A nanobody against a helix-turn-helix protein from Bacteroides fragilis

The surface covered by this nanobody was helical, with a hydrophobic patch bordered by acidic side chains and arginines. It belonged to a helix-turn-helix (HTH) domain-containing protein from Bacteroides fragilis, and the sequence used may be just one domain of that protein.

Target: MKTLDRIRKIVQLHKLIQTERTGSSKKLSFSLNLSQRTVQLYLDELRDMGAEVLYDQIRCTYYYKNRFDIEFHLSIVVEEKNK

Starting nanobody: QVQLVESGGGLVQAGGSLRLSCAASGRTDDIRAMGWFRQAQGKEREFVATITVGFGLPYYTNSVKGRFTISRDDATNTVYLQMNSLKPEDTAIYYCAAALPGGVFKYGVASSYNYWGQGTQVTVSS

Here is the predicted structure of the unmutated complex.
Amino acid sequence: MKTLDRIRKIVQLHKLIQTERTGSSKKLSFSLNLSQRTVQLYLDELRDMGAEVLYDQIRCTYYYKNRFDIEFHLSIVVEEKNK
Amino acid sequence: QVQLVESGGGLVQAGGSLRLSCAASGRTDDIRAMGWFRQAQGKEREFVATITVGFGLPYYTNSVKGRFTISRDDATNTVYLQMNSLKPEDTAIYYCAAALPGGVFKYGVASSYNYWGQGTQVTVSS
């Protein structure tokens, strides 16, 4: 998996958890095109970073119990020779 | 059930570079992180660097930031440590370590790692 594709899937997973629209881990596996094992690794890594990721069986979704956000900062700098 | 084999150690002059490799074999499906610890003569084992399997995030001890780069090849379950600008204080036996899922993972804590290699000697002469 290329690095940019991995980042995109991490962002997608994070947003699905934030908006409480993940479905089960099996649905996440299908939606993200990841194995269920990889989905669990991602969820565990979010927890390692301090996220309280829980599963609501009635609503069929993962959610953050605490305030947790991931901010990605990408900038492209184009310079026209030394100033 | 996981075997770790380090390679790439040796003798190098200060300011030089070495690249360590660690190949994981056996039941590698569940590895969540692979990393490096080192032990200098007469000292306790200390954390150097680790990389997570999921997000691929690297973590480093402060004394090696900017000089060492950890990377992982997903296809071969091999982790690499590129060591640049080596100093005599980097002299140690470098151990590869792998962590499995379960419990709270602390990337810089040796007890978080379930499997260990035999070590490879890195010696940096002045």

Residues are numbered sequentially along each chain, without an antibody numbering scheme. Every structure and every gain, loss or tie described here was a computational estimate rather than a measurement. Each variant was built on and compared with the reference, the best design up to that point. All mutations were in the nanobody.

Variant 1. The mutation D29->S changed a CDR1 aspartate that rested against target R37. Predicted affinity was essentially unchanged, and the starting design remained the reference. The serine hydrogen-bonded to R37 through the backbone, suggesting that an acidic side chain was dispensable here.

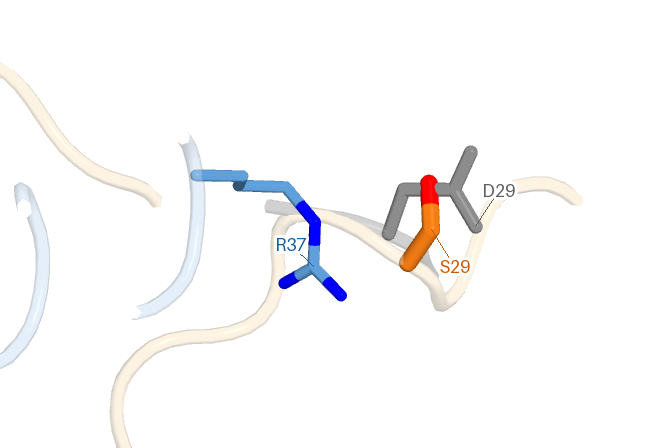
D29->S beside target R37, with the old side chain in gray, the new one in orange and the target in blue. Here and below, any dashes link polar atoms that lie close in one sampled model; the text follows the consensus of the predictions, so the two can differ.

Variant 2. In CDR1, R32->K replaced an arginine that formed a salt bridge with target D48. Predicted affinity rose sharply, and this variant became the reference. The lysine paired with both D44 and D48, one helical turn apart on the target. Its compact charged tip probably fitted between the carboxylates better than arginine's broad guanidinium group.

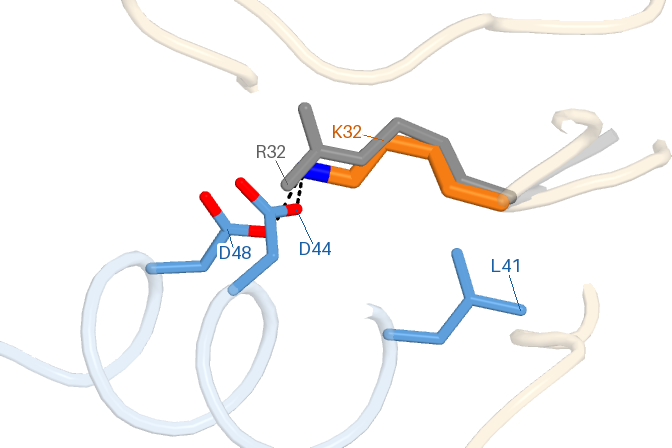
R32->K with target L41, D44 and D48.

Variant 3. F105->I exchanged a CDR3 ring lying against target D48 for a branched aliphatic side chain. Computed binding went down, so F105 stayed. The isoleucine still leaned on D48 and added a backbone hydrogen bond to it, while nanobody Y107 also gained a hydrogen bond to D48. These additions apparently did not make up for the flat aromatic surface.

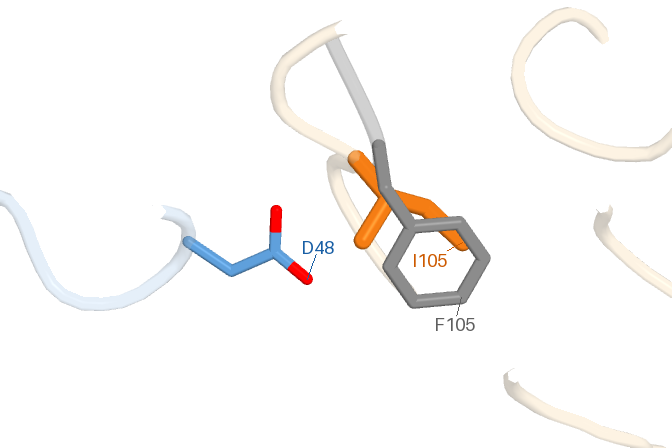
F105->I with target D48.

Variant 4. D29->Y put a large aromatic residue in place of the aspartate touching target R37. The calculation showed no real preference, and the reference stood. The tyrosine made a backbone hydrogen bond to R37, and nanobody D30 lost its salt bridge to that arginine. With serine and tyrosine both tolerated, side-chain identity seemed to matter little here.

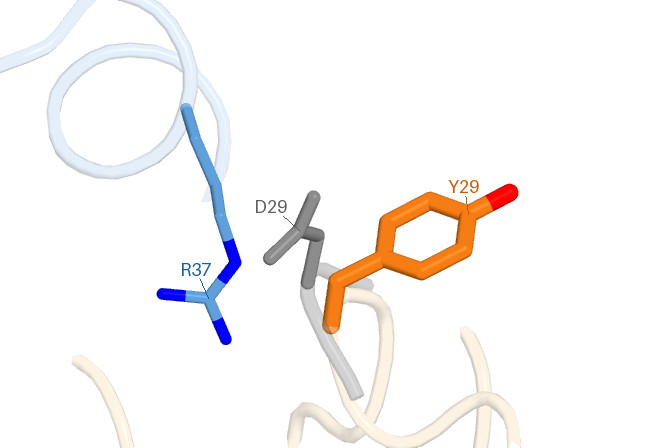
D29->Y with target R37.

Variant 5. G102->L added a side chain to a CDR3 glycine that only grazed target D44. The variant was less likely to bind, by the model, and was dropped. The leucine found no lasting contact with the target, so it may have cost the loop glycine's conformational freedom while offering nothing in return.

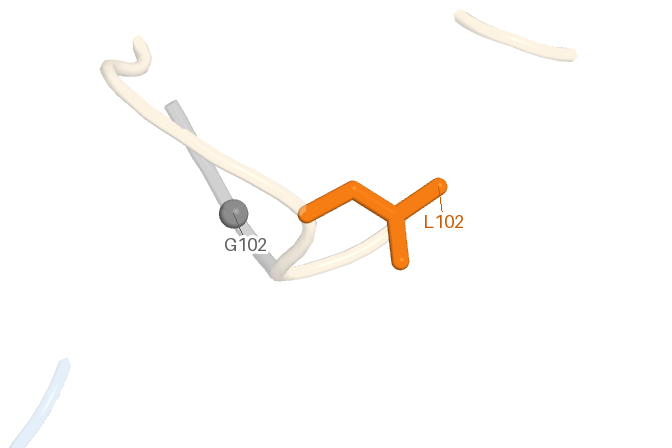
G102->L, with no target residue near enough to be drawn.

Variant 6. K32->R was combined with L57->R in CDR2. The lysine had bridged target D44 and D48, and the leucine had brushed E45 and M49. Predicted affinity fell steeply, and neither mutation was kept. The model could not place the nanobody with confidence. Undoing the gain of variant 2 probably contributed, leaving the effect of arginine at 57 unknown.

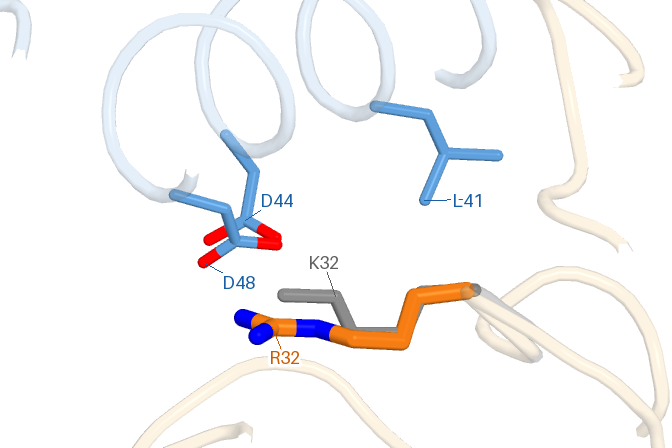
K32->R, overlaid on the earlier design's pose, with target L41, D44 and D48.

Variant 7. F55->P removed a CDR2 ring nestled among target I10, Y42, E45, L46 and M49, at a position whose backbone also hydrogen-bonded to E45. The calculation strongly disfavored it, and F55 was retained. No reliable binding geometry emerged. Proline is too small to fill the same space and lacks a backbone NH, so both the packing and the hydrogen bond were plausibly at risk.

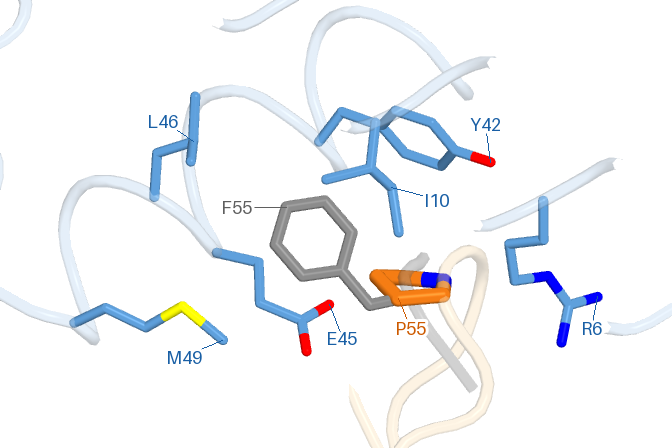
F55->P, overlaid on the earlier design's pose, with target R6, I10, Y42, E45, L46 and M49.

Variant 8. G54->H altered the neighboring CDR2 glycine, whose backbone hydrogen-bonded to target R6. Computed binding went down a long way, and the glycine stayed. The complex could not be modelled confidently. A histidine may have been too bulky where the loop ran close to the target.

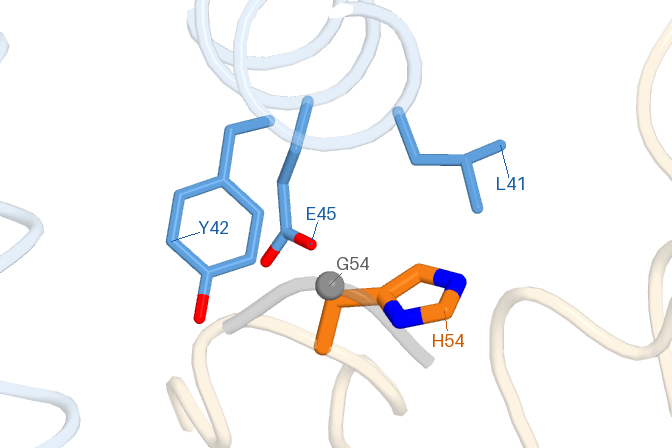
G54->H with target L41, Y42 and E45.

Variant 9. F55->Y and F105->Y each added a hydroxyl to a ring, the first in the hydrophobic patch around target I10 and L46, the second against D48. By the model, this variant was much less likely to bind, and it was discarded. It had no dependable placement on the target. A polar group in the hydrophobic patch was a plausible cause, though this variant could not separate the two mutations.

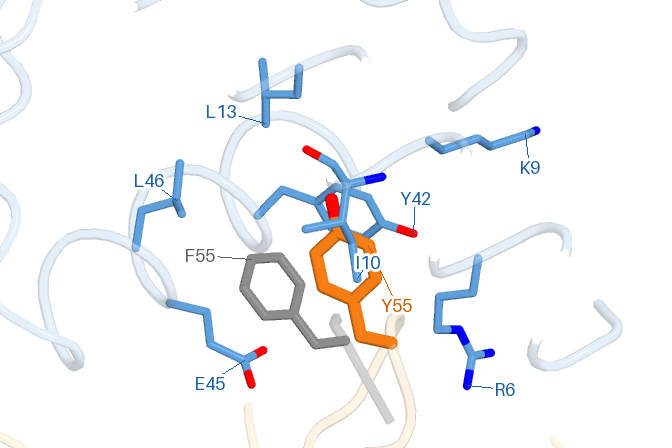
F55->Y, overlaid on the earlier design's pose, with target R6, K9, I10, L13, Y42, E45 and L46.

Variant 10. K32->R was paired with L57->S, changing the lysine between target D44 and D48 and the leucine at the edge of E45 and M49. Predicted affinity decreased greatly, leaving the reference as it was. The nanobody's position was too uncertain to interpret. As in variant 6, the return to arginine at 32 was a likely contributor, and the serine could not be judged separately.

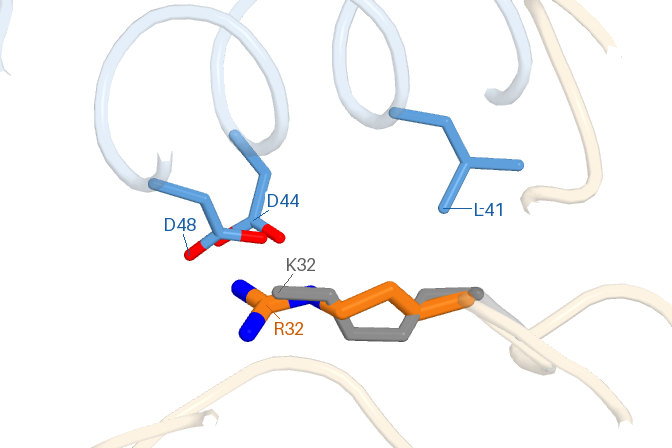
K32->R, overlaid on the earlier design's pose, with target L41, D44 and D48.

Variant 11. G56->W in CDR2 came with P101->H in CDR3. The glycine had lightly touched target R6, and the proline had skimmed L41 and D44. The pair was heavily disfavored by the calculation and was set aside. The tryptophan lay against R6, and the histidine touched and hydrogen-bonded to D44, but framework residue D74 of the nanobody lost its salt bridge to R6. That loss, or strain in either loop, may have outweighed the new contacts.

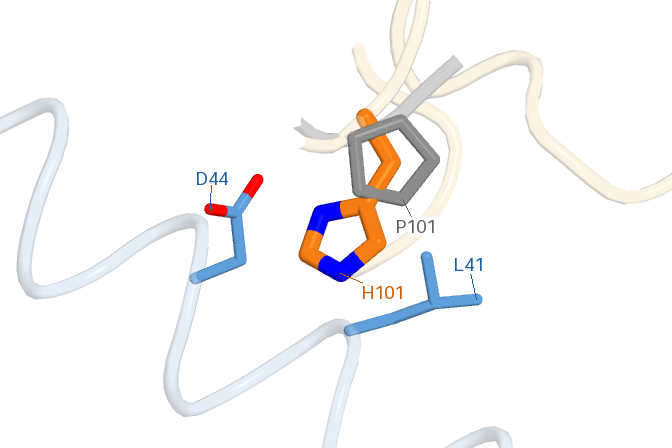
P101->H with target L41 and D44.

Variant 12. P101->L and V104->R both lay in CDR3, where the proline had only slight contact with target L41 and D44 and the valine had no persistent partner. Predicted affinity increased, and both mutations entered the new reference. The leucine settled against L41 and D44, while the arginine found no stable contact. In CDR1, D29 traded its packing on target R37 for a backbone hydrogen bond, and D30 lost its salt bridge to R37. Fuller packing at 101 was a plausible explanation, but so was the added positive charge near an acidic surface, and neither mutation was tested alone.

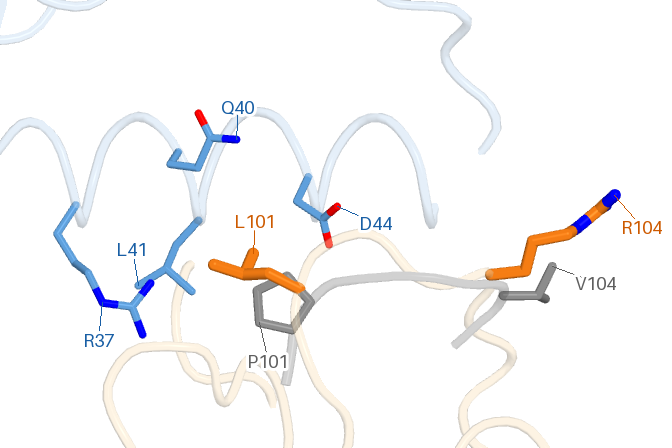
P101->L and V104->R with target R37, Q40, L41 and D44.

Variant 13. L101->Y and G103->P changed the leucine resting on target L41 and D44 and a CDR3 glycine that just reached D48. Computed binding went down markedly, and both were rejected. The tyrosine lay on Q40 and D44 and no longer on L41, while the proline had no sustained contact. Losing the hydrophobic partner, stiffening the loop, or both could have been responsible.

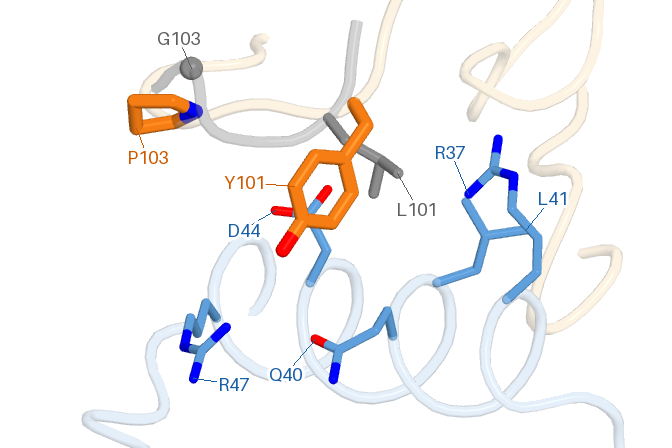
L101->Y and G103->P with target R37, Q40, L41, D44 and R47.

Variant 14. F55->L put a smaller hydrophobic side chain where the ring had met target I10, Y42, E45, L46 and M49. Predicted affinity fell a great deal, so the reference held. The leucine kept the packing on I10, Y42 and E45 and the backbone hydrogen bond to E45, but it no longer reached L46 or M49. Hydrophobicity evidently needed to come with enough size to span the patch.

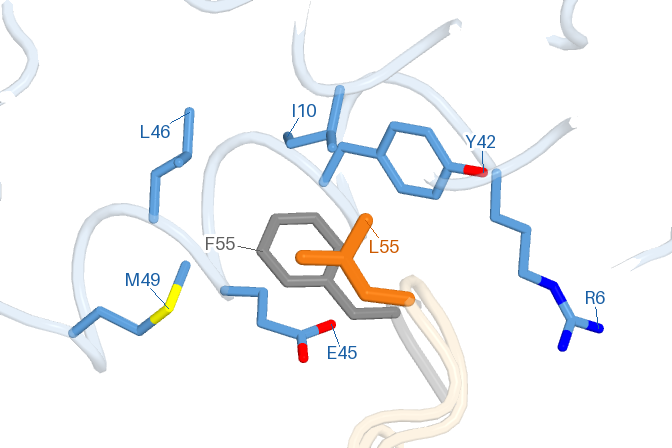
F55->L with target R6, I10, Y42, E45, L46 and M49.

Variant 15. G54->D accompanied L101->I. The glycine had been in light contact with target R6, L41, Y42 and E45, and the leucine had covered L41 and D44. The model rated this variant far less likely to bind, and it went no further. No trustworthy complex was obtained. An aspartate near E45 might have been repelled, or isoleucine's branching might have fitted poorly, but the effects could not be separated.

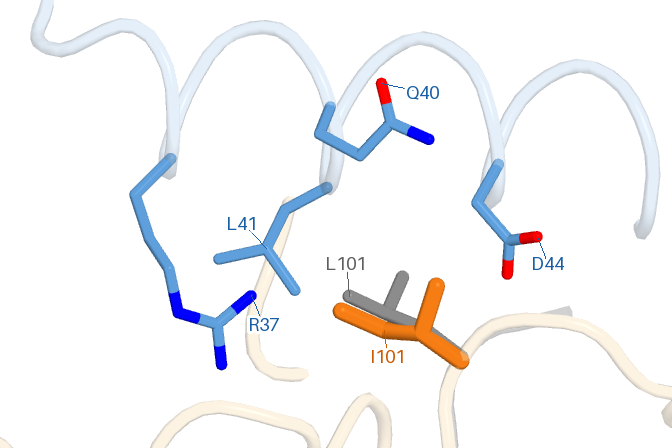
L101->I, overlaid on the earlier design's pose, with target R37, Q40, L41 and D44.

Variant 16. G54->A and L57->F enlarged two CDR2 residues, the glycine skirting target R6, L41, Y42 and E45 and the leucine bordering E45 and M49. Computed binding stayed about level, and the reference was not replaced. The alanine packed against L41 and Y42 and made a backbone hydrogen bond to R6. The phenylalanine met I10 and M49, and nanobody D30 regained its salt bridge to R37. Position 54 apparently had room for a methyl group, although the contacts did not explain the lack of a gain.

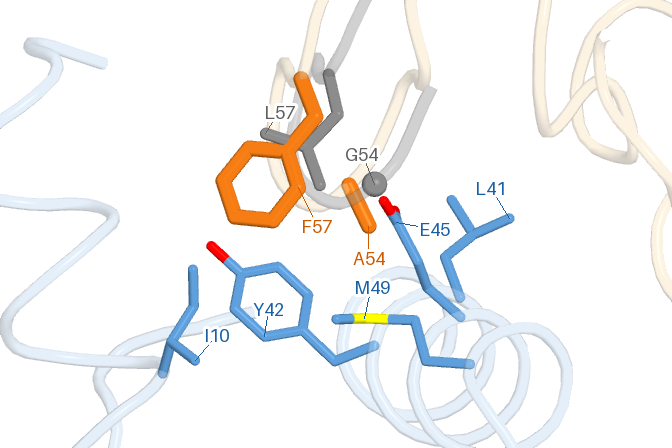
G54->A and L57->F with target I10, L41, Y42, E45 and M49.

Variant 17. F105->N placed a small polar residue where the ring lay on target D48. Predicted affinity decreased, and the phenylalanine was kept. The asparagine scarcely reached D48. Together with variant 3, this suggested that the broad ring suited the site better than a smaller side chain, polar or not.

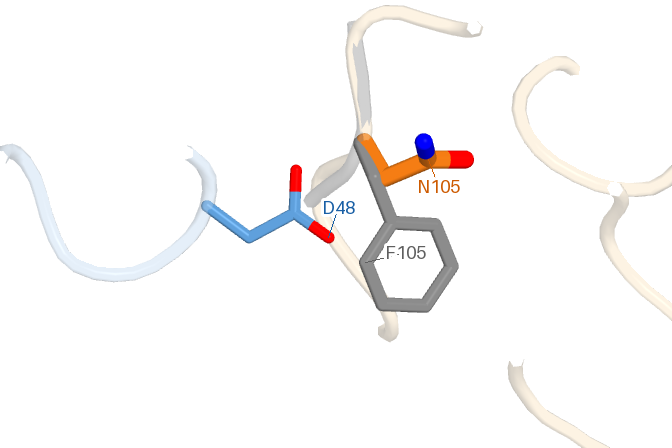
F105->N with target D48.

Variant 18. F55->Y, on its own, added a hydroxyl to the ring seated among target I10, Y42, E45, L46 and M49. It was strongly disfavored by the calculation and was not adopted. The model found no convincing way to dock it, so this mutation alone could have accounted for variant 9. The patch probably lacked the room or the polar partner that a hydroxyl needs.

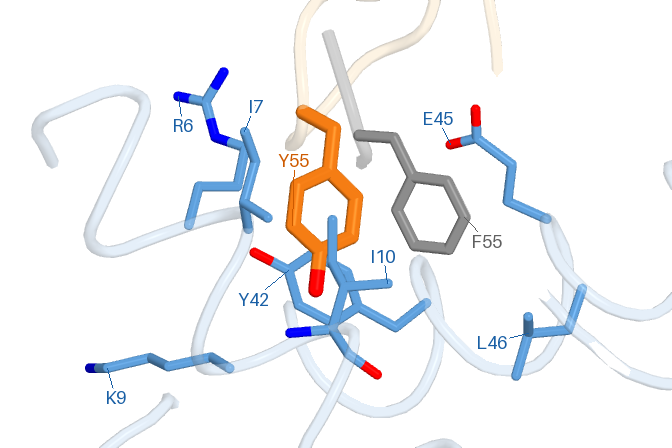
F55->Y, overlaid on the earlier design's pose, with target R6, I7, K9, I10, Y42, E45 and L46.

The best design overall was variant 12, carrying R32->K, P101->L and V104->R. Its predicted affinity was far above that of the starting nanobody, and its interface was modelled with confidence.

Final nanobody: QVQLVESGGGLVQAGGSLRLSCAASGRTDDIKAMGWFRQAQGKEREFVATITVGFGLPYYTNSVKGRFTISRDDATNTVYLQMNSLKPEDTAIYYCAAALLGGRFKYGVASSYNYWGQGTQVTVSS

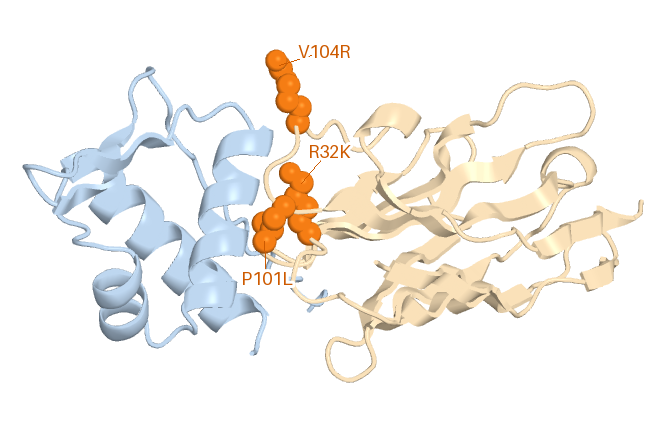
The whole final complex, with the target in pale blue, the nanobody in pale orange and the side chains that differ from the start as orange spheres.

The predictions favored a binder that filled the target's hydrophobic patch and complemented the acidic residues beside it. Phenylalanine at nanobody position 55 spanned target I10, Y42, L46 and M49 and held E45 through its backbone, supported by nanobody T52 on E45 and V53 on L41. Lysine at 32 paired with target D44 and D48, and phenylalanine at 105 lay against D48. Leucine at 101 covered L41 and D44, though it was favored only in company with arginine at 104. Small residues suited the tight loop positions: glycine at 102, whose backbone hydrogen-bonded to target D44, and glycine or perhaps alanine at 54. Position 29, beside target R37, was permissive.

The calculations argued against proline, leucine or tyrosine at 55, arginine at 32, isoleucine or asparagine at 105, and bulky side chains at 54 or 102. Extra contacts alone were a poor guide, since several variants gained them with no rise in predicted affinity.